User: The target is a DUF371 domain-containing protein from Ignisphaera.

Target sequence: MVIISKEYLEARGHPMIRALHTTTFEITKDSDIGPRGDCIIGVKLDRGVGELDEKFKNILRKDFSIVLIALYTEDNIGDIVIATGSSKLLLSDNRRIVVRKSSFIGPETLAIRANKAARDINREFIKRIQDTSIKIYIELYAIDLEDSINPRLNMLLKLM

Starting antibody Fv, numbered sequentially along each chain: VH: QVQLVESGGGVVQPGRSLRLSCAASGFTSFLDEEHWVRQAPGKGLEWVAVIFKILDLIRYADSVRGRFTISRDNSKNTLFLQVTSLRAEDTAVYYCAKEVMRRGRLYQYWGQGTPVTVSS VL: DIQMTQSPSTLSASVGDRVTITCRASQSVYSELAWYQQKPGKAPKLLIYKASSLASGVPSRFSGSGSGTEFTLTISSLQPDDFATYYCQQQDYSYTFGQGTKVDIK

Advisor: All structures and binding outcomes here are computer predictions, not measurements.

User: Round 1 combines H:F27M in the heavy chain with L:K50E and L:D92E in the light chain. What happens?

Advisor: H:F27 grazes target N76, L:K50 hydrogen-bonds to the backbone of target K6, and L:D92 holds target K55 through packing, a salt bridge and a backbone hydrogen bond. Predicted binding is greatly reduced, so the starting design remains the reference. The variant has no reliable pose, and the loss cannot be assigned to any one substitution.

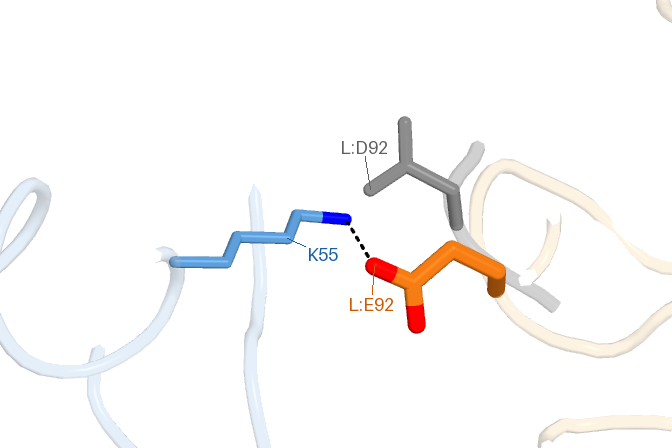
L:D92E beside target K55, with the old side chain gray, the new one orange and the target blue. Dashes in these pictures mark polar contacts in a single prediction; the text goes by what most predictions agree on, which may be fewer bonds.

User: Round 2 tries L:D92P alone. Does proline suit that position?

Advisor: It replaces the CDR-L3 aspartate paired with target K55. Predicted binding is unchanged, and the reference stays. Proline rests against K55 without the salt bridge or hydrogen bond, which suggests that neither is essential here.

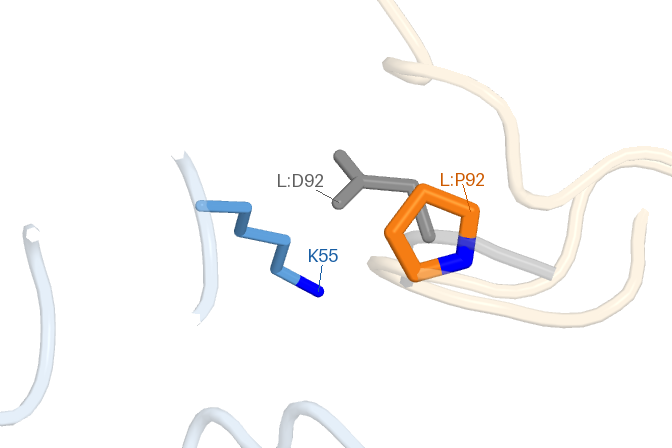
L:D92P next to target K55.

User: What about H:G104N, L:E32T and L:D92N in round 3?

Advisor: H:G104 brushes target Y137, L:E32 lies against target K55 near the like-charged D53, and L:D92 pairs with K55. This variant is a poorer predicted binder and is dropped. Its placement is too uncertain for contacts to explain why.

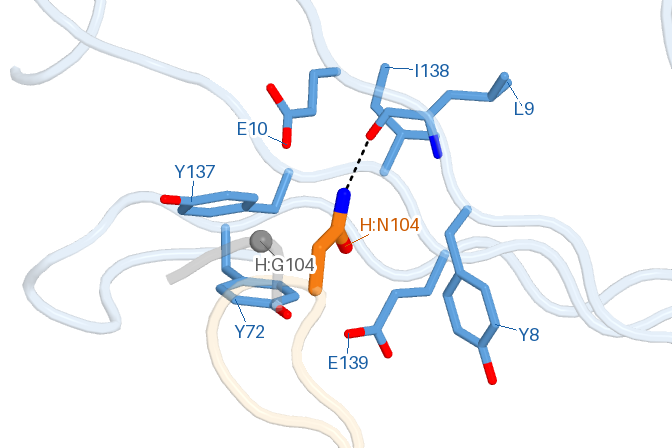
H:G104N amid target Y8, Y72, Y137 and E139.

User: Round 4 is H:R102G. What does removing that side chain do?

Advisor: This CDR-H3 arginine only skims target Y72. Predicted affinity stays about level, and the substitution is not kept. Glycine lightly touches target Y72 and E139, while H:R59 gains packing on target V2. The arginine probably contributes little.

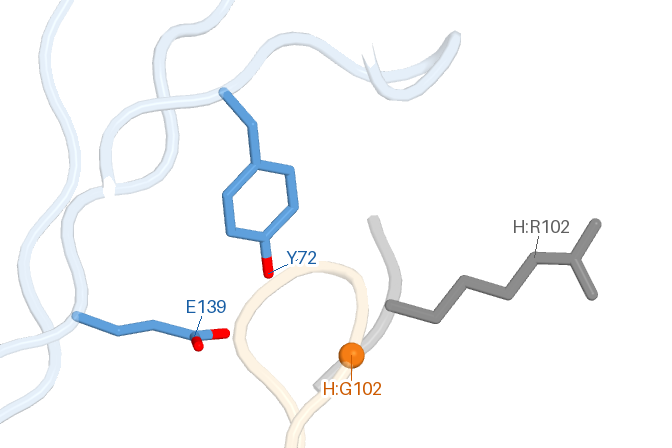
H:R102G near target Y72 and E139.

User: And H:I54P in round 5?

Advisor: H:I54, in CDR-H2, sits against target L68. The modelled interface improves, and this design becomes the reference. Proline keeps that contact, H:L31 now also reaches L68, and H:F30 gains target Y72 and G78. H:L55 loses target L153, and L:K50 loses its hydrogen bond to target K6. Proline restricts the backbone, so it may shape the loop in a way that seats neighbouring CDR-H1 better.

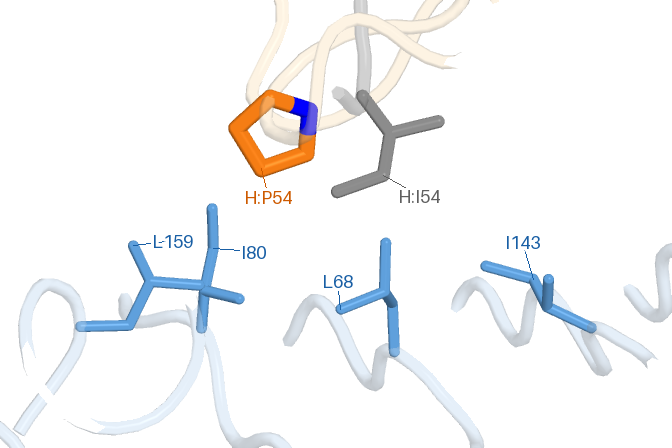
H:I54P among target L68, I80, I143 and L159.

User: Round 6 puts a large aromatic into CDR-L1 with L:E32W. How does it fare?

Advisor: The glutamate lies along target K55, close to the negative charge of D53. Predicted binding is weaker, so glutamate stays. Tryptophan still touches K55, but H:L57 loses target R152. Removing the charge repulsion is evidently not enough, and the bulky ring may disturb the fit elsewhere.

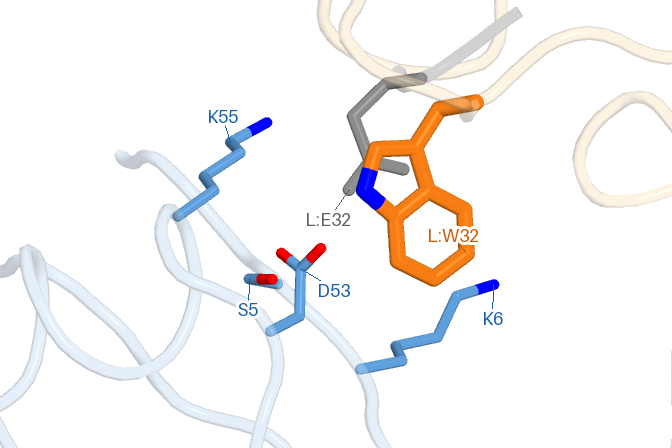
L:E32W with target S5, K6, D53 and K55.

User: What does H:F52M do in round 7?

Advisor: H:F52, in CDR-H2, rests on target I4. Predicted affinity decreases, and the reference holds. Methionine still meets I4, and L:K50 regains its bond to target K6, but H:L55, H:L57 and L:E32 lose their packing on target M155, R152 and K55, respectively. A flexible chain may support the surrounding contacts less well than a rigid ring.

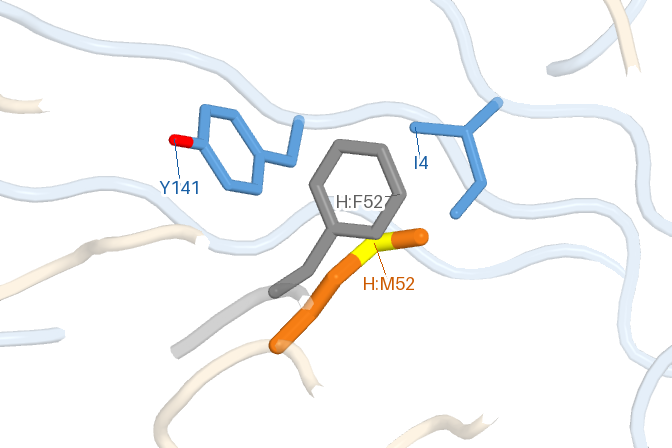
H:F52M beside target I4 and Y141.

User: Round 8 introduces a charge with H:F30E. What follows?

Advisor: H:F30, in CDR-H1, spreads across target A70, Y72, N76, G78 and I80. The modelled interface deteriorates sharply, so phenylalanine stays. Of that patch, glutamate keeps only I80. H:L31 and H:L55 also lose packing, and new hydrogen bonds from H:R103 to target Y72 and E74 do not compensate. This largely nonpolar surface probably suits a broad ring much better than a carboxylate, which is costly to remove from water.

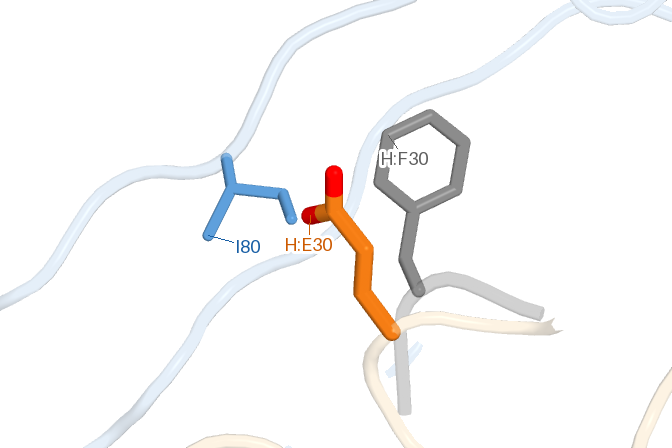
H:F30E near target I80, with the old binder laid onto the new pose.

User: Round 9 combines L:E32L, L:D92Y and L:Y93F. What is the result?

Advisor: L:E32 and L:D92 both contact target K55, while L:Y93 touches target M1. Predicted binding is essentially unchanged, and none is carried forward. L:L32 makes no lasting contact, L:Y92 meets target I3, and L:F93 touches M1 and I3. L:K50 also loses a salt bridge to target D53. The added nonpolar packing may roughly offset the lost charge pairs.

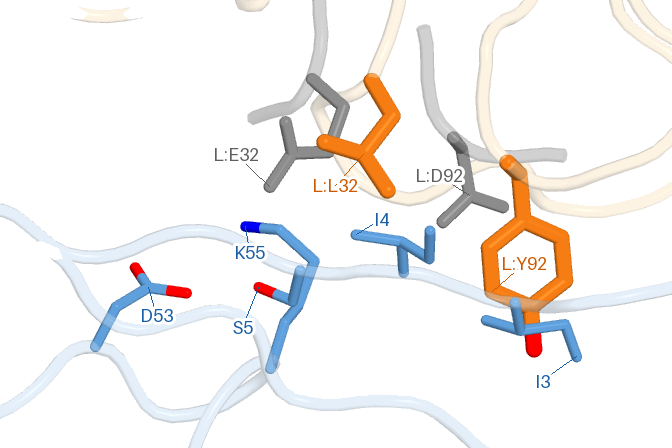
L:D92Y and L:E32L with target I3, D53 and K55.

User: How do H:F30Q, H:E33W and H:F52T do in round 10?

Advisor: H:F30 covers the target patch around Y72 and I80, H:E33 forms a salt bridge with target K6, and H:F52 contacts target I4. The result is a far poorer predicted binder and is discarded. No dependable pose emerges. Losing both phenyl rings and a charge pair plausibly costs a great deal, but their effects cannot be separated.

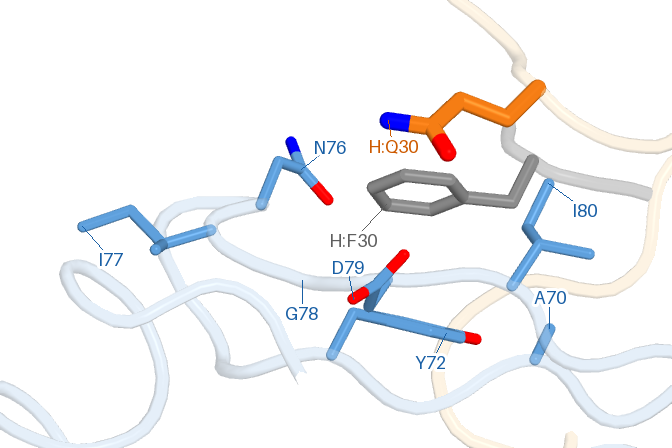
H:F30Q with target A70, Y72, N76, G78 and I80.

User: Round 11 tries H:F52E alone. What changes?

Advisor: Glutamate replaces the ring lying on target I4. Predicted binding is much weaker, and the reference stands. The new side chain leaves I4 to touch and hydrogen-bond with target Y141. Despite some new packing elsewhere, H:F30 loses target G78, and H:L31 loses target L68 and A70. A polar bond seems a poor exchange for nonpolar contact here.

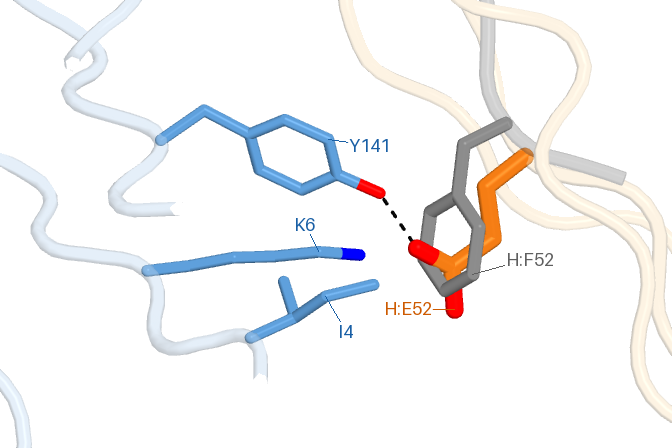
H:F52E among target I4, K6 and Y141.

User: What about L:D92S in round 12?

Advisor: The aspartate makes a salt bridge and a backbone hydrogen bond with target K55. Predicted affinity increases, and L:D92S joins H:I54P in the reference. Serine keeps the backbone bond and adds a side-chain hydrogen bond to K55. L:E32 now forms a salt bridge with that lysine and no longer crowds target D53, while L:K50 regains its bond to target K6. Proline also removed the charge but gave no gain, so serine's hydrogen bonding may be what helps.

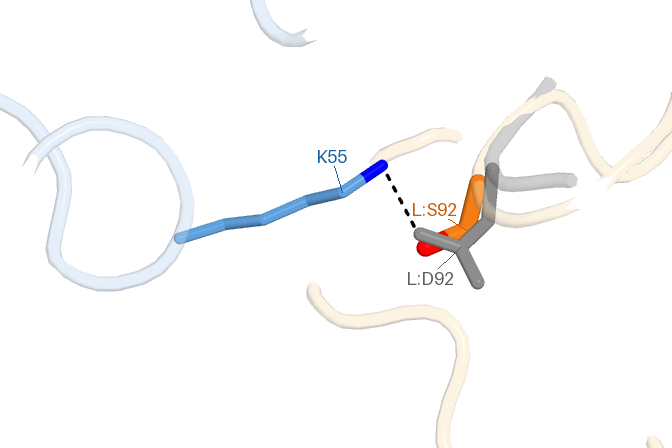
L:D92S beside target K55.

User: Round 13 is H:F52W. Does ring size matter?

Advisor: The phenylalanine sits on target I4. Predicted binding is about the same, so the reference is retained. Tryptophan makes the same contact. Given the methionine and glutamate results, this position appears to prefer an aromatic ring of either size.

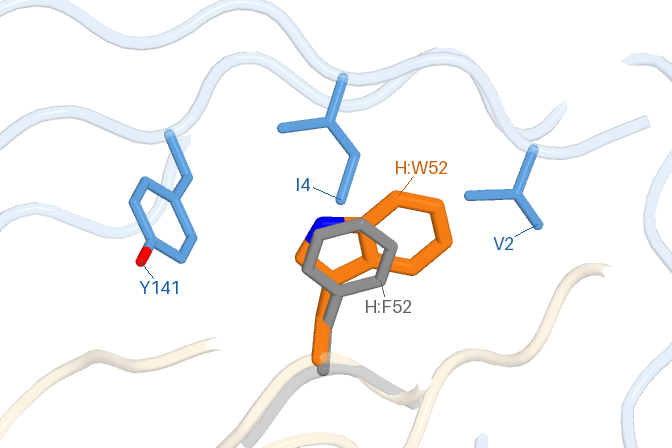
H:F52W near target V2, I4 and Y141.

User: Round 14 combines H:F52W with H:L106V and L:E32D. How does that compare?

Advisor: H:F52 contacts target I4, H:L106 in CDR-H3 grazes target Y8, and L:E32 pairs with target K55. Predicted binding is improved, and all three enter the reference. The pose shifts, with H:W52 spanning target I3, I4 and I143, H:V106 making no steady contact, and L:D32 keeping the salt bridge. H:P54, H:L55 and H:L57 gain target I80, I82 and L145, respectively, while L:K50 loses its bonds to target K6 and D53. Tryptophan alone was neutral, so the shorter side chains may let CDR-H2 settle further onto the nonpolar surface, though neither is tested separately.

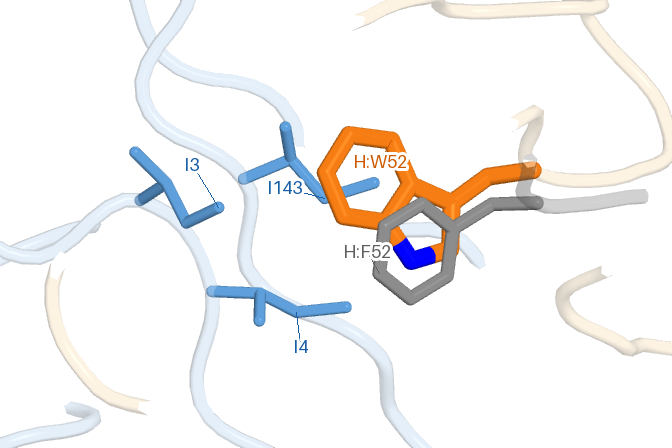
H:F52W with target I3, I4 and I143.

User: And H:D56G in round 15?

Advisor: This CDR-H2 aspartate only brushes target N150. Predicted binding is reduced, so aspartate stays. Glycine has no stable contact, and H:F30 loses target A70, Y72 and G78, despite gains for H:R59, L:S92 and L:Y93. Glycine may loosen the loop and thereby unseat CDR-H1.

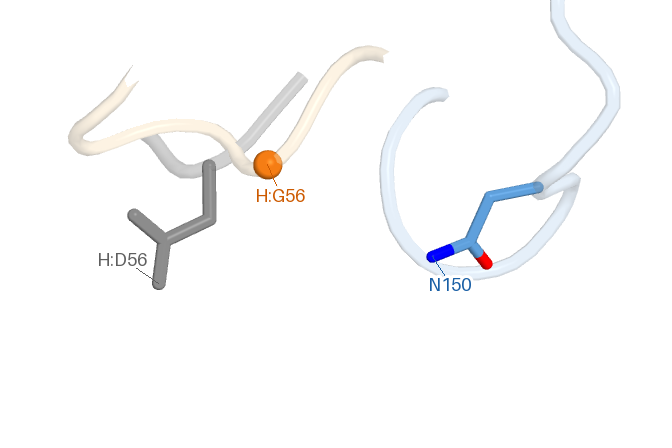
H:D56G near target N150.

User: Which design is best overall?

Advisor: The round 14 design, a far better predicted binder than the start, carries H:F52W, H:I54P, H:L106V, L:E32D and L:D92S.

Its sequence: VH: QVQLVESGGGVVQPGRSLRLSCAASGFTSFLDEEHWVRQAPGKGLEWVAVIWKPLDLIRYADSVRGRFTISRDNSKNTLFLQVTSLRAEDTAVYYCAKEVMRRGRVYQYWGQGTPVTVSS VL: DIQMTQSPSTLSASVGDRVTITCRASQSVYSDLAWYQQKPGKAPKLLIYKASSLASGVPSRFSGSGSGTEFTLTISSLQPDDFATYYCQQQSYSYTFGQGTKVDIK

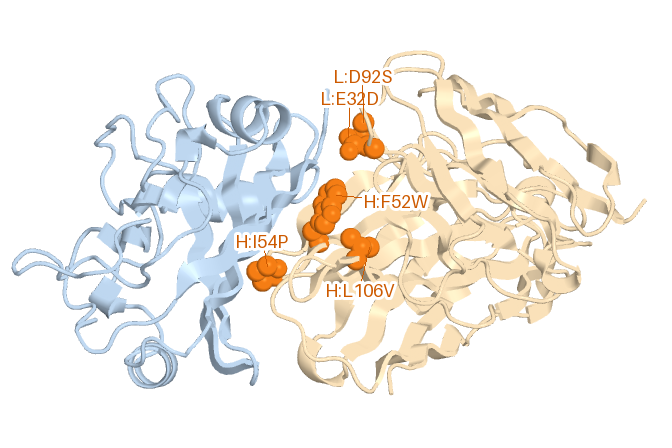
The final complex, with the target pale blue, the binder pale orange and side chains that differ from the start as orange spheres.

User: What does this target want from a binder?

Advisor: The predictions favor nonpolar heavy-chain packing across the target's strands. That means phenylalanine at H:30 on the patch around target Y72 and I80, an aromatic at H:52 on target I4, and proline at H:54 against target L68. Leucines at H:31, H:55 and H:57 extend this surface, although they are never varied.

Polar contacts surround that core. H:E33 and H:E99 pair with target K6, and H:R103 with target E74, though no round isolates them. Near target K55, the favored arrangement is an acidic residue at L:32 with a small, neutral serine at L:92.

The predictions argue against negative charge at H:30 or H:52, methionine at H:52, tryptophan at L:32 and glycine at H:56, where even a residue that hardly touches the target appears to support its neighbours' packing.